Client: The target is cellulose synthase from Vibrio, possibly just one domain of it: MALKPTIYKFRVSLTDLNRDYFDNFQLTVAQHPSETLTRLAARLIAFCHSAEPDLQFTKGLSSIEEPDIWTRSLTDDIEHWIEVGEPDSERIKKASRLSKKLSIYSFNTKSDAWWKQQSTAISRYANRVYQLDNEGVEAFAALMTRTMDVSVMLTGSDFYIEASGESVQVSMSTLFDSSDA

The starting minibinder is: MSSSFSFSSFSSKEQREEFLRQFQLLLEAIQRLPKEKGYSPEFYKSAQDNLLRFVKSKLKQFEREEKQ

Here is the predicted structure of the unmutated complex.
């Protein structure tokens, strides 16, 4: 018996000083019953980092054929495939064949072990791999309510987030960038 | 402009003062963004508002922790 997803509605004010990019989003995001609030928070952070006019969350279900977040062309070609979590290299190999650009946002406590084990294989296929500060993501997750206004400012590798009168700072590291090769 | 310096060795008053110094630098950076790069008045206002909301909420967090 499948449980219904939980629906979150976010009004996000984004200021990205790294890209000179500003936007406001009204997002309706489904949380799968098996998805933690920490993962939901990481998905929103990844969305803000990669934000552009056509960026969309997928159905919120992990599947072989869909990422967590993507952009697609008018002909439904996948322009940017975004993974949130610590996928194995077999998934990333398949995703790279289905998309033009592939990014990964790791956020769990196992991130270092995952990257140590998977980095050689994943680096052959992914364009960007990021690591979000797990403690910061958990702090943001603790603020989640079904309807909330979120202010996000991104400068350097840090997210400065305010919601409901509380503030959280999330740091990000770049583990791999294919353009550096 | 990352200023994620660790506060763990500071008193709560010192943590607040260091935090304010870091965010004053960010506010000044936003105020100096050159107009020739095409930044709109809305962009300046959004950046300033988001920074000030973050600072205000963080100061309230410090006050709550001092009263515990």
């Amino acid at each position: 018996m499948a449980l219904k997803p939980t629906i979150y509605k976010f009004r996000v004010s984004l200021t990205d000083l790294n890209r000179d990019y500003f936007d406001n989003f009204q997002l309706t995001v489904a949380q799968h019953p098996s998805e933690t609030l920490t993962r939901l928070a990481a998905r929103l952070i990844a969305f803000c980092h990669s934000a552009e006019p056509d960026l969309q969350f997928t159905k919120g279900l992990s599947s072989i054929e869909e990422p967590d977040i993507w952009t697609r062309s008018l002909t439904d070609d996948i322009e940017h495939w975004i993974e949130v979590g610590e996928p194995d290299s077999e998934r990333i190999k398949k995703a790279s064949r289905l998309s033009k650009k592939l990014s990964i946002y790791s956020f769990n406590t196992k991130s270092d072990a995952w990257w140590k084990q998977q980095s050689t294989a994943i680096s052959r296929y992914a364009n960007r791999v990021y690591q979000l500060d797990n403690e910061g993501v958990e702090a943001f997750a603790a603020l989640m309510t079904r309807t909330m206004d979120v202010s996000v400012m991104l400068t350097g590798s840090d997210f400065y987030i305010e919601a409901s009168g509380e503030s959280v700072q999330v740091s990000m590291s770049t583990l791999f960038d294919s353009s550096d090769a | 402009m990352s200023s994620s310096f660790s506060f763990s060795s500071f008193s709560s008053k010192e943590q607040r003062e260091e935090f304010l110094r870091q965010f004053q630098l960010l506010l000044e950076a936003i105020q100096r963004l050159p107009k020739e790069k095409g930044y709109s008045p809305e962009f300046y206002k959004s950046a300033q508002d988001n920074l000030l909301r973050f600072v205000k909420s963080k100061l309230k967090q410090f006050e709550r922790e001092e009263k515990q």

Where does it sit?

Consultant: Its two helices lie against target strands, around S13 to F22, D149 to T155 and Y160 to Q169. The second helix supplies most contacts, including F43 against the target's L17 and F22, N50 hydrogen bonding to its S13, T15 and S151, and F54 against its Y160. Every structure and outcome here comes from computation, with no affinity measured.

Client: What do the binder mutations Y39K and A47I do?

Consultant: That variant is less likely to bind, by the model, and has no reliable pose. Y39 originally hydrogen bonds to the target's D20, while A47 grazes its T15 and M153. Losing the tyrosine could matter, as could forcing a branched side chain into a tight space.

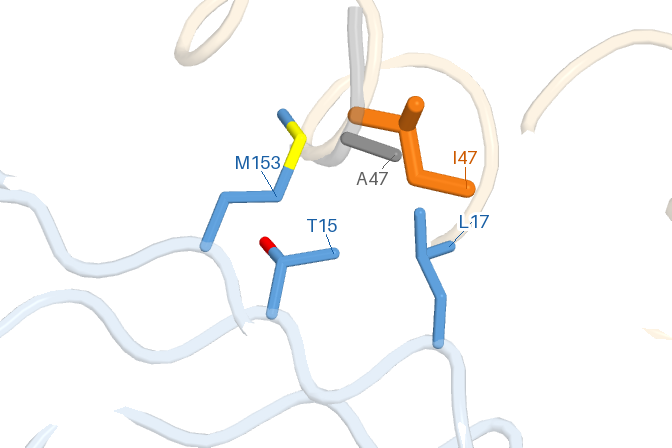
A47I near target T15, L17 and M153, with the old side chain gray, the new one orange and target residues blue. Only one of the repeated predictions is pictured each time, with dashes for its possible hydrogen bonds; a bond that most other predictions lack is treated as absent in the text.

Client: How about S4A with F54L?

Consultant: Predicted affinity is lower, with no dependable placement. S4 only brushes the target's Q169, whereas F54 rests against its Y160, I161 and S167. I suspect leucine cannot replace that broad aromatic face, though the two mutations are not separated.

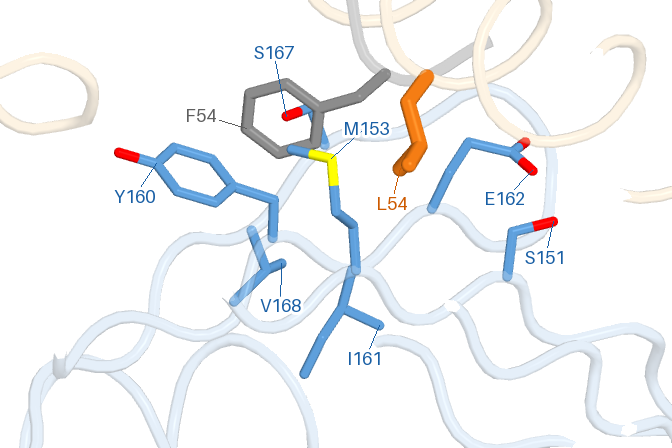
F54L among target M153, Y160, I161 and S167.

Client: And L51Q with F54M?

Consultant: The pair is predicted to diminish binding, and the pose is again uncertain. Glutamine puts a polar group where L51 meets the target's M153, and methionine swaps the ring beside its Y160 for a flexible chain. Either could weaken this hydrophobic patch. The starting sequence remains the best design so far.

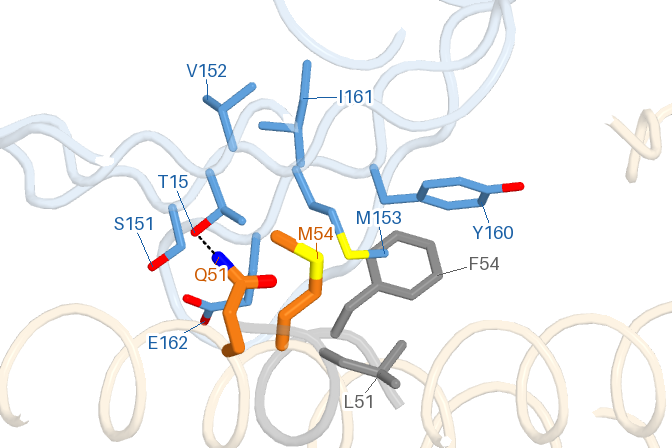
L51Q and F54M near target M153, Y160 and I161.

Client: What happens with S57G?

Consultant: It is predicted to boost binding greatly. S57 presses against the target's E166 and S167, while glycine only skims G165 through S167. The binder's F54 gains a backbone hydrogen bond to target S167, and Q61 loses one to that residue. Glycine usually costs helix stability, but removing the side chain may let this helix settle closer to the strand. S57G is carried forward.

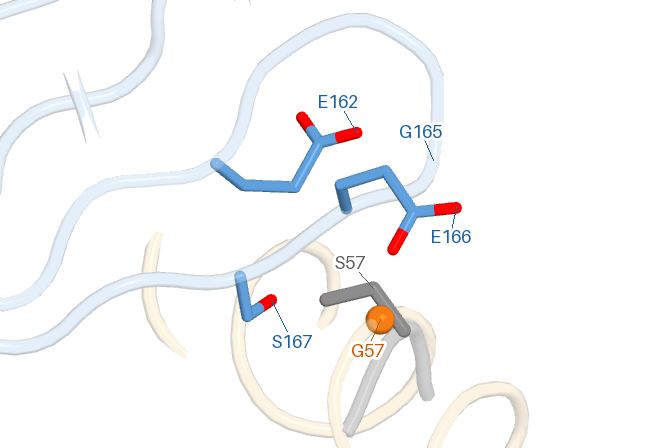
S57G beside target G165, E166 and S167.

Client: What does F43Q do to that design?

Consultant: It is predicted to be neutral and is not kept. F43 covers the target's T15, L17, D20, Y21 and F22, but glutamine reaches only F22. The binder's Y39 moves onto that same ring, perhaps compensating, although other contacts go, including the S46 hydrogen bond to target T15. A residue with many contacts can evidently still be replaceable.

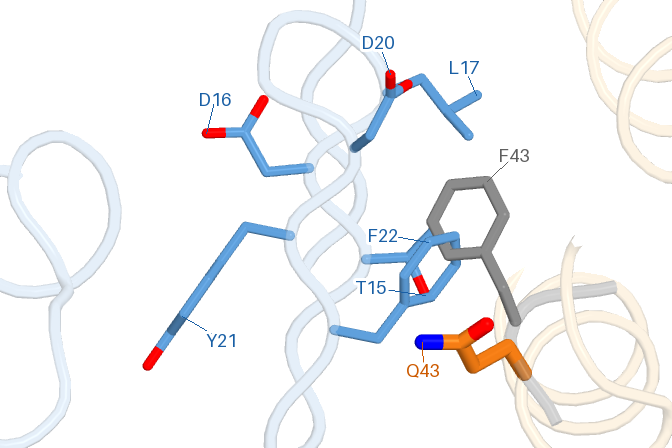
F43Q with target T15, L17, D20, Y21 and F22.

Client: What about I30V plus K60R?

Consultant: Predicted affinity is higher, and both join the best design so far. Valine keeps a light touch on the target's M153 and gives up one on L17. Arginine lies against target G165, which lysine only grazes, so its flat guanidinium group may suit that exposed loop backbone. Neither mutation can take sole credit. The gain comes despite the binder's E36 approaching the like-charged target D20.

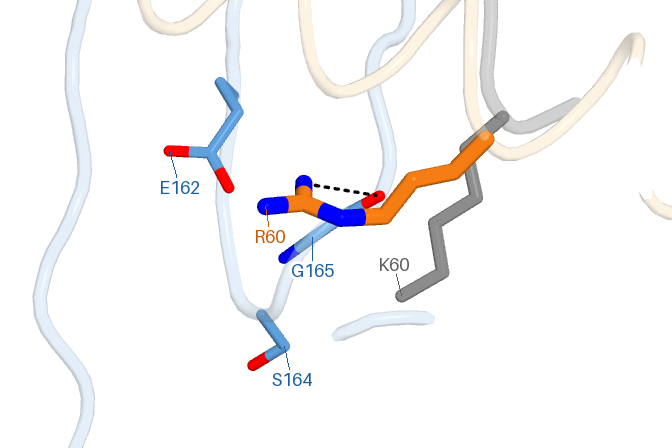
K60R near target E162, S164 and G165.

Client: How does S3R with A47L fare?

Consultant: It is much less likely to bind, by the model. Position 3 has no lasting contact either way. Leucine presses on the target's T15, L17 and M153, which alanine just reaches. More contact sounds helpful, but the extra bulk may prop the helix away from its preferred seat.

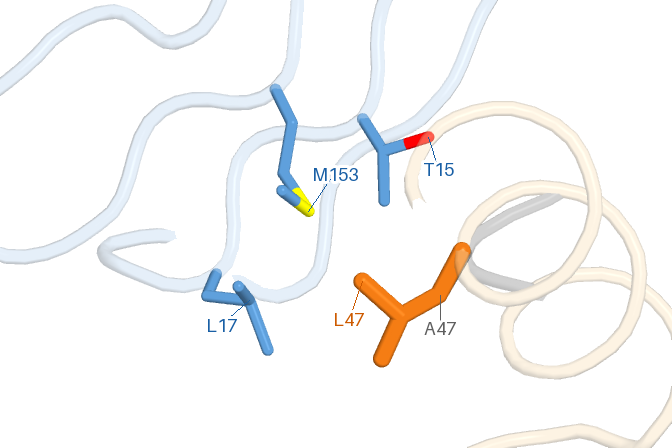
A47L facing target T15, L17 and M153.

Client: And L26A with R32K?

Consultant: Together they are predicted to be strongly deleterious. L26 lies against the target's Y160, and alanine falls short of it. The binder also loses the Q22 hydrogen bond to target Q169 and the L33 contact with target L17. Since position 32 makes no stable contact before or after, the likelier cause is lost hydrophobic support for the first helix.

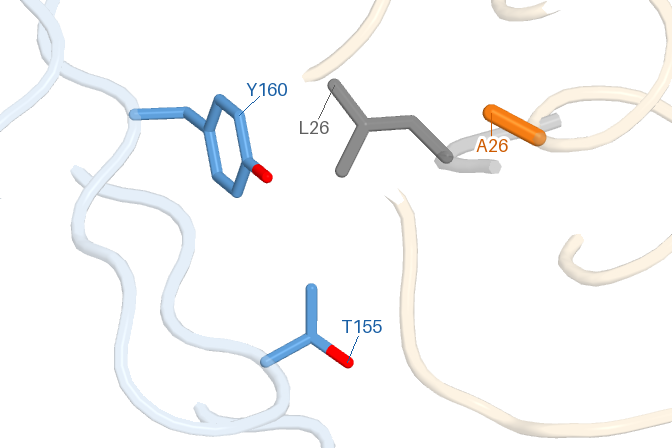
L26A near target T155 and Y160.

Client: What comes of N50Q with F54M?

Consultant: Predicted affinity is far lower, and no pose can be trusted. N50 hydrogen bonds to the target's S13 backbone and to S13, T15 and S151. Glutamine has the same amide, but its extra carbon could put that network out of register. The F54 ring beside target Y160 goes too, so the blame cannot be assigned.

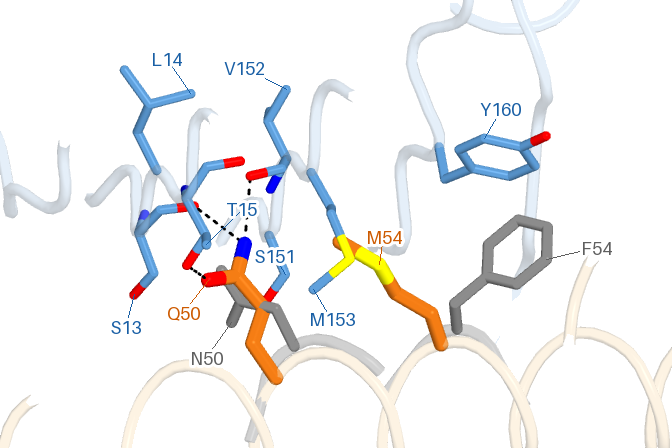
N50Q and F54M with target S13, T15, S151, M153 and Y160.

Client: What about E36Q and R64M?

Consultant: Predicted binding is essentially unchanged, and neither is retained. Glutamine removes the like-charge pairing with the target's D20, while methionine gives up the salt bridge to its E166. The effects might cancel, or both might be small because water screens exposed charges.

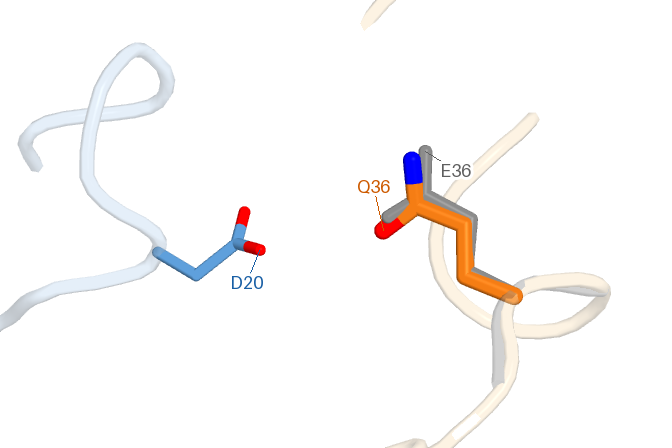
E36Q beside target D20.

Client: How does S3T with A47Y turn out?

Consultant: It is predicted to diminish binding sharply. T3 gains a backbone hydrogen bond to the target's Y160, and Y47 presses on its T15, L17 and M153, while the binder's Q22 loses its bond to target Q169. Isoleucine, leucine and tyrosine at 47 all accompany losses. Each has a partner mutation, but the pattern suggests room for only a small side chain.

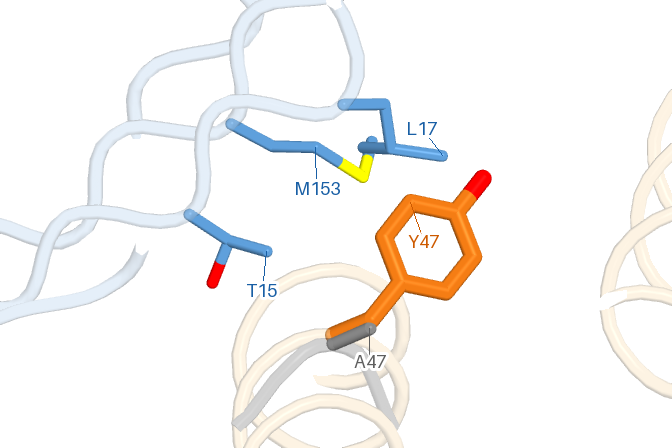
A47Y against target T15, L17 and M153.

Client: And Q22S alone?

Consultant: The predicted effect is neutral. Serine hydrogen bonds to the target's Q169 just as glutamine does, so a shorter polar side chain seems adequate. The best design so far keeps Q22.

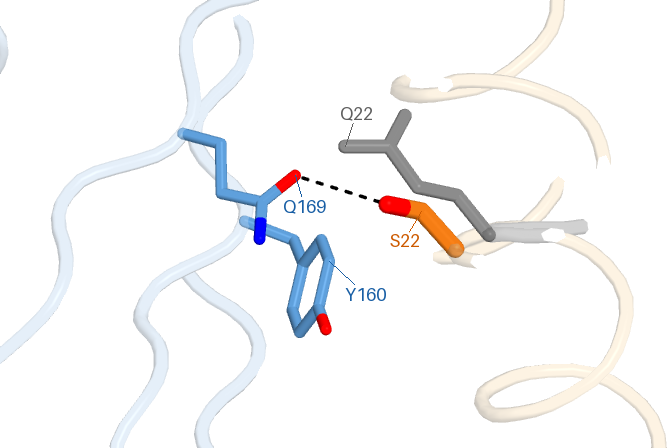
Q22S near target Y160 and Q169.

Client: What do S4R and R53A do?

Consultant: The variant is about as likely to bind, by the model, and is set aside. Position 4 loses its contact with the target's E135. A53 still touches target E162, but the salt bridge to it and the contact with S151 disappear. That charge pair appears dispensable, at least in this combination.

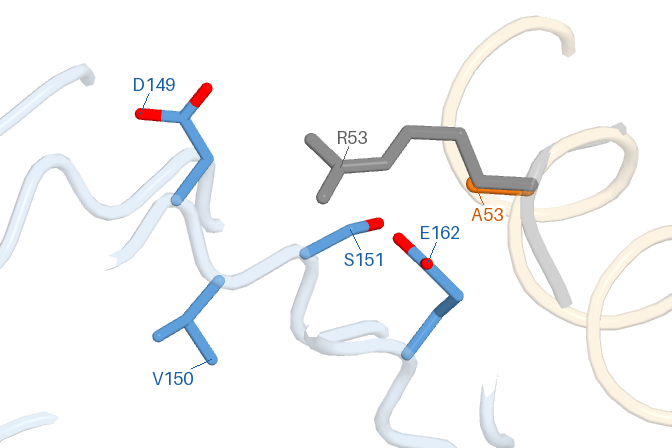
R53A near target S151 and E162.

Client: How about S46Y with R53S?

Consultant: Predicted affinity drops steeply. S46 hydrogen bonds to the target's T15 through both side chain and backbone. Tyrosine loses those bonds, stays against target F22 and bonds to N24 instead. S53 gives up the salt bridge to target E162, but alanine does so with little effect, which points tentatively to the bulky ring at 46.

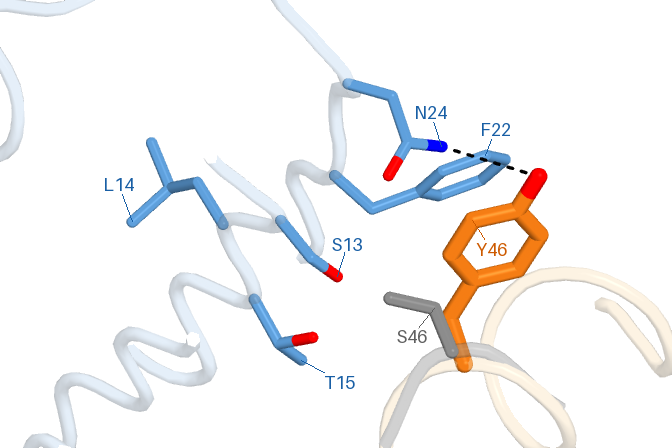
S46Y among target T15, F22 and N24.

Client: What happens with L25I and L26M?

Consultant: They are predicted to be beneficial, and both are carried forward. I25 brushes the target's Y160, where L25 has no stable contact. M26 keeps Y160 and also reaches target M153, while the binder's Q22 adds packing against target Q169. Long, flexible methionine may fill this hydrophobic patch better, which fits the loss with alanine, though I25 could contribute.

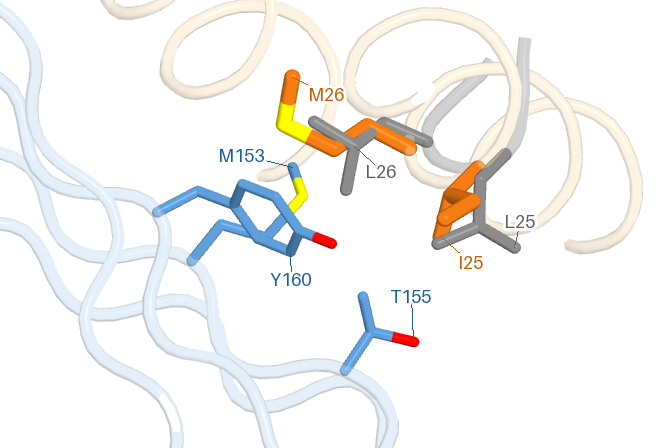
L25I and L26M with target M153, T155 and Y160.

Client: And F5V with L33E?

Consultant: That variant is far less likely to bind, by the model. Position 5 stays clear of the target, but glutamate abandons the contact L33 makes with target L17. The binder's V30 and N50 also lose touch with target M153. A charge probably suits this nonpolar spot poorly, and the disturbance seems to spread.

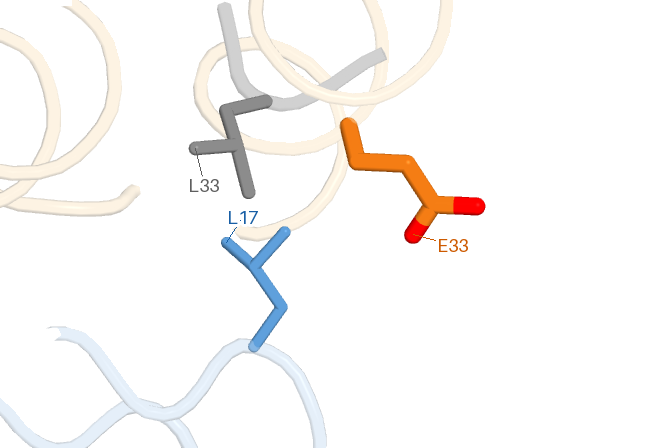
L33E beside target L17.

Client: What about S46F with K58R?

Consultant: The pair is predicted to be neutral and is not adopted. Phenylalanine trades the hydrogen bonds to target T15 for packing on S13, L14, F22 and N24. Arginine, like lysine, bonds to the target's S167 backbone. Elsewhere, the binder's R32 gains a salt bridge to target D20 and S6 a backbone bond to target E135, while N50 loses contact with target M153.

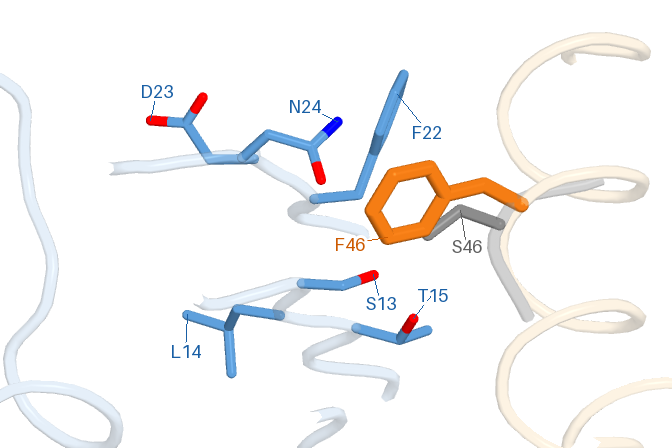
S46F, in the variant with K58R, near target S13, L14, F22 and N24.

Client: And S46F by itself?

Consultant: It is predicted to be strongly deleterious. The ring makes much the same contacts, adding target D23, and again loses the bonds to T15. Those bonds alone may not be the issue, since F43Q loses one at little cost, so bulk may matter too. K58R apparently offsets the damage, but its own unchanged contacts do not explain how.

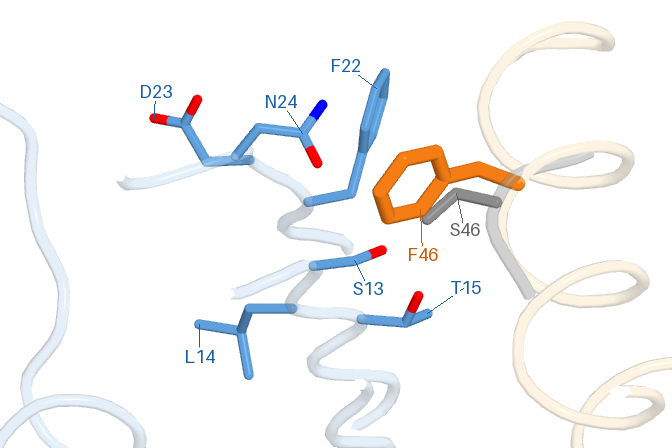
S46F alone with target S13, L14, F22, D23 and N24.

Client: Which design comes out best overall?

Consultant: The one carrying L25I, L26M, I30V, S57G and K60R. Its modelled interface is confident, and its predicted affinity is much higher than that of the start: MSSSFSFSSFSSKEQREEFLRQFQIMLEAVQRLPKEKGYSPEFYKSAQDNLLRFVKGKLRQFEREEKQ

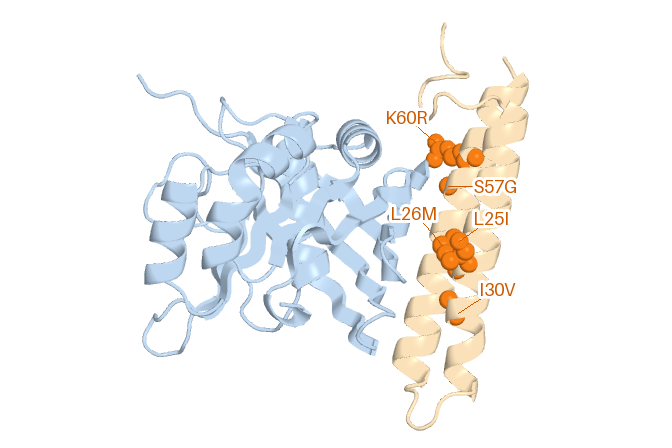
The final complex, with the target pale blue, the binder pale orange and side chains that differ from the start as orange spheres.

Client: So what does this target want from a binder?

Consultant: The predictions favor hydrophobic cover for its M153, Y160 and L17, supplied by the binder's M26, V30, L33 and aromatic F54. They favor a polar center, with N50 bonding to target S13, T15 and S151, and a small S46 bonding to T15. They also favor room for the second helix to lie close: alanine at 47 and, the clearest single gain, glycine at 57. Arginine at 60 may help against the target's G165.

They disfavor bulk at 47, rings at 46 without a compensating change, a short side chain at 26, an acidic one at 33, and replacing F54 or N50, though most of that evidence comes from paired mutations. Glutamine at 43 and serine at 22 are tolerated, and the salt bridges from R53 and R64 seem less important to predicted binding than a close, uncrowded fit.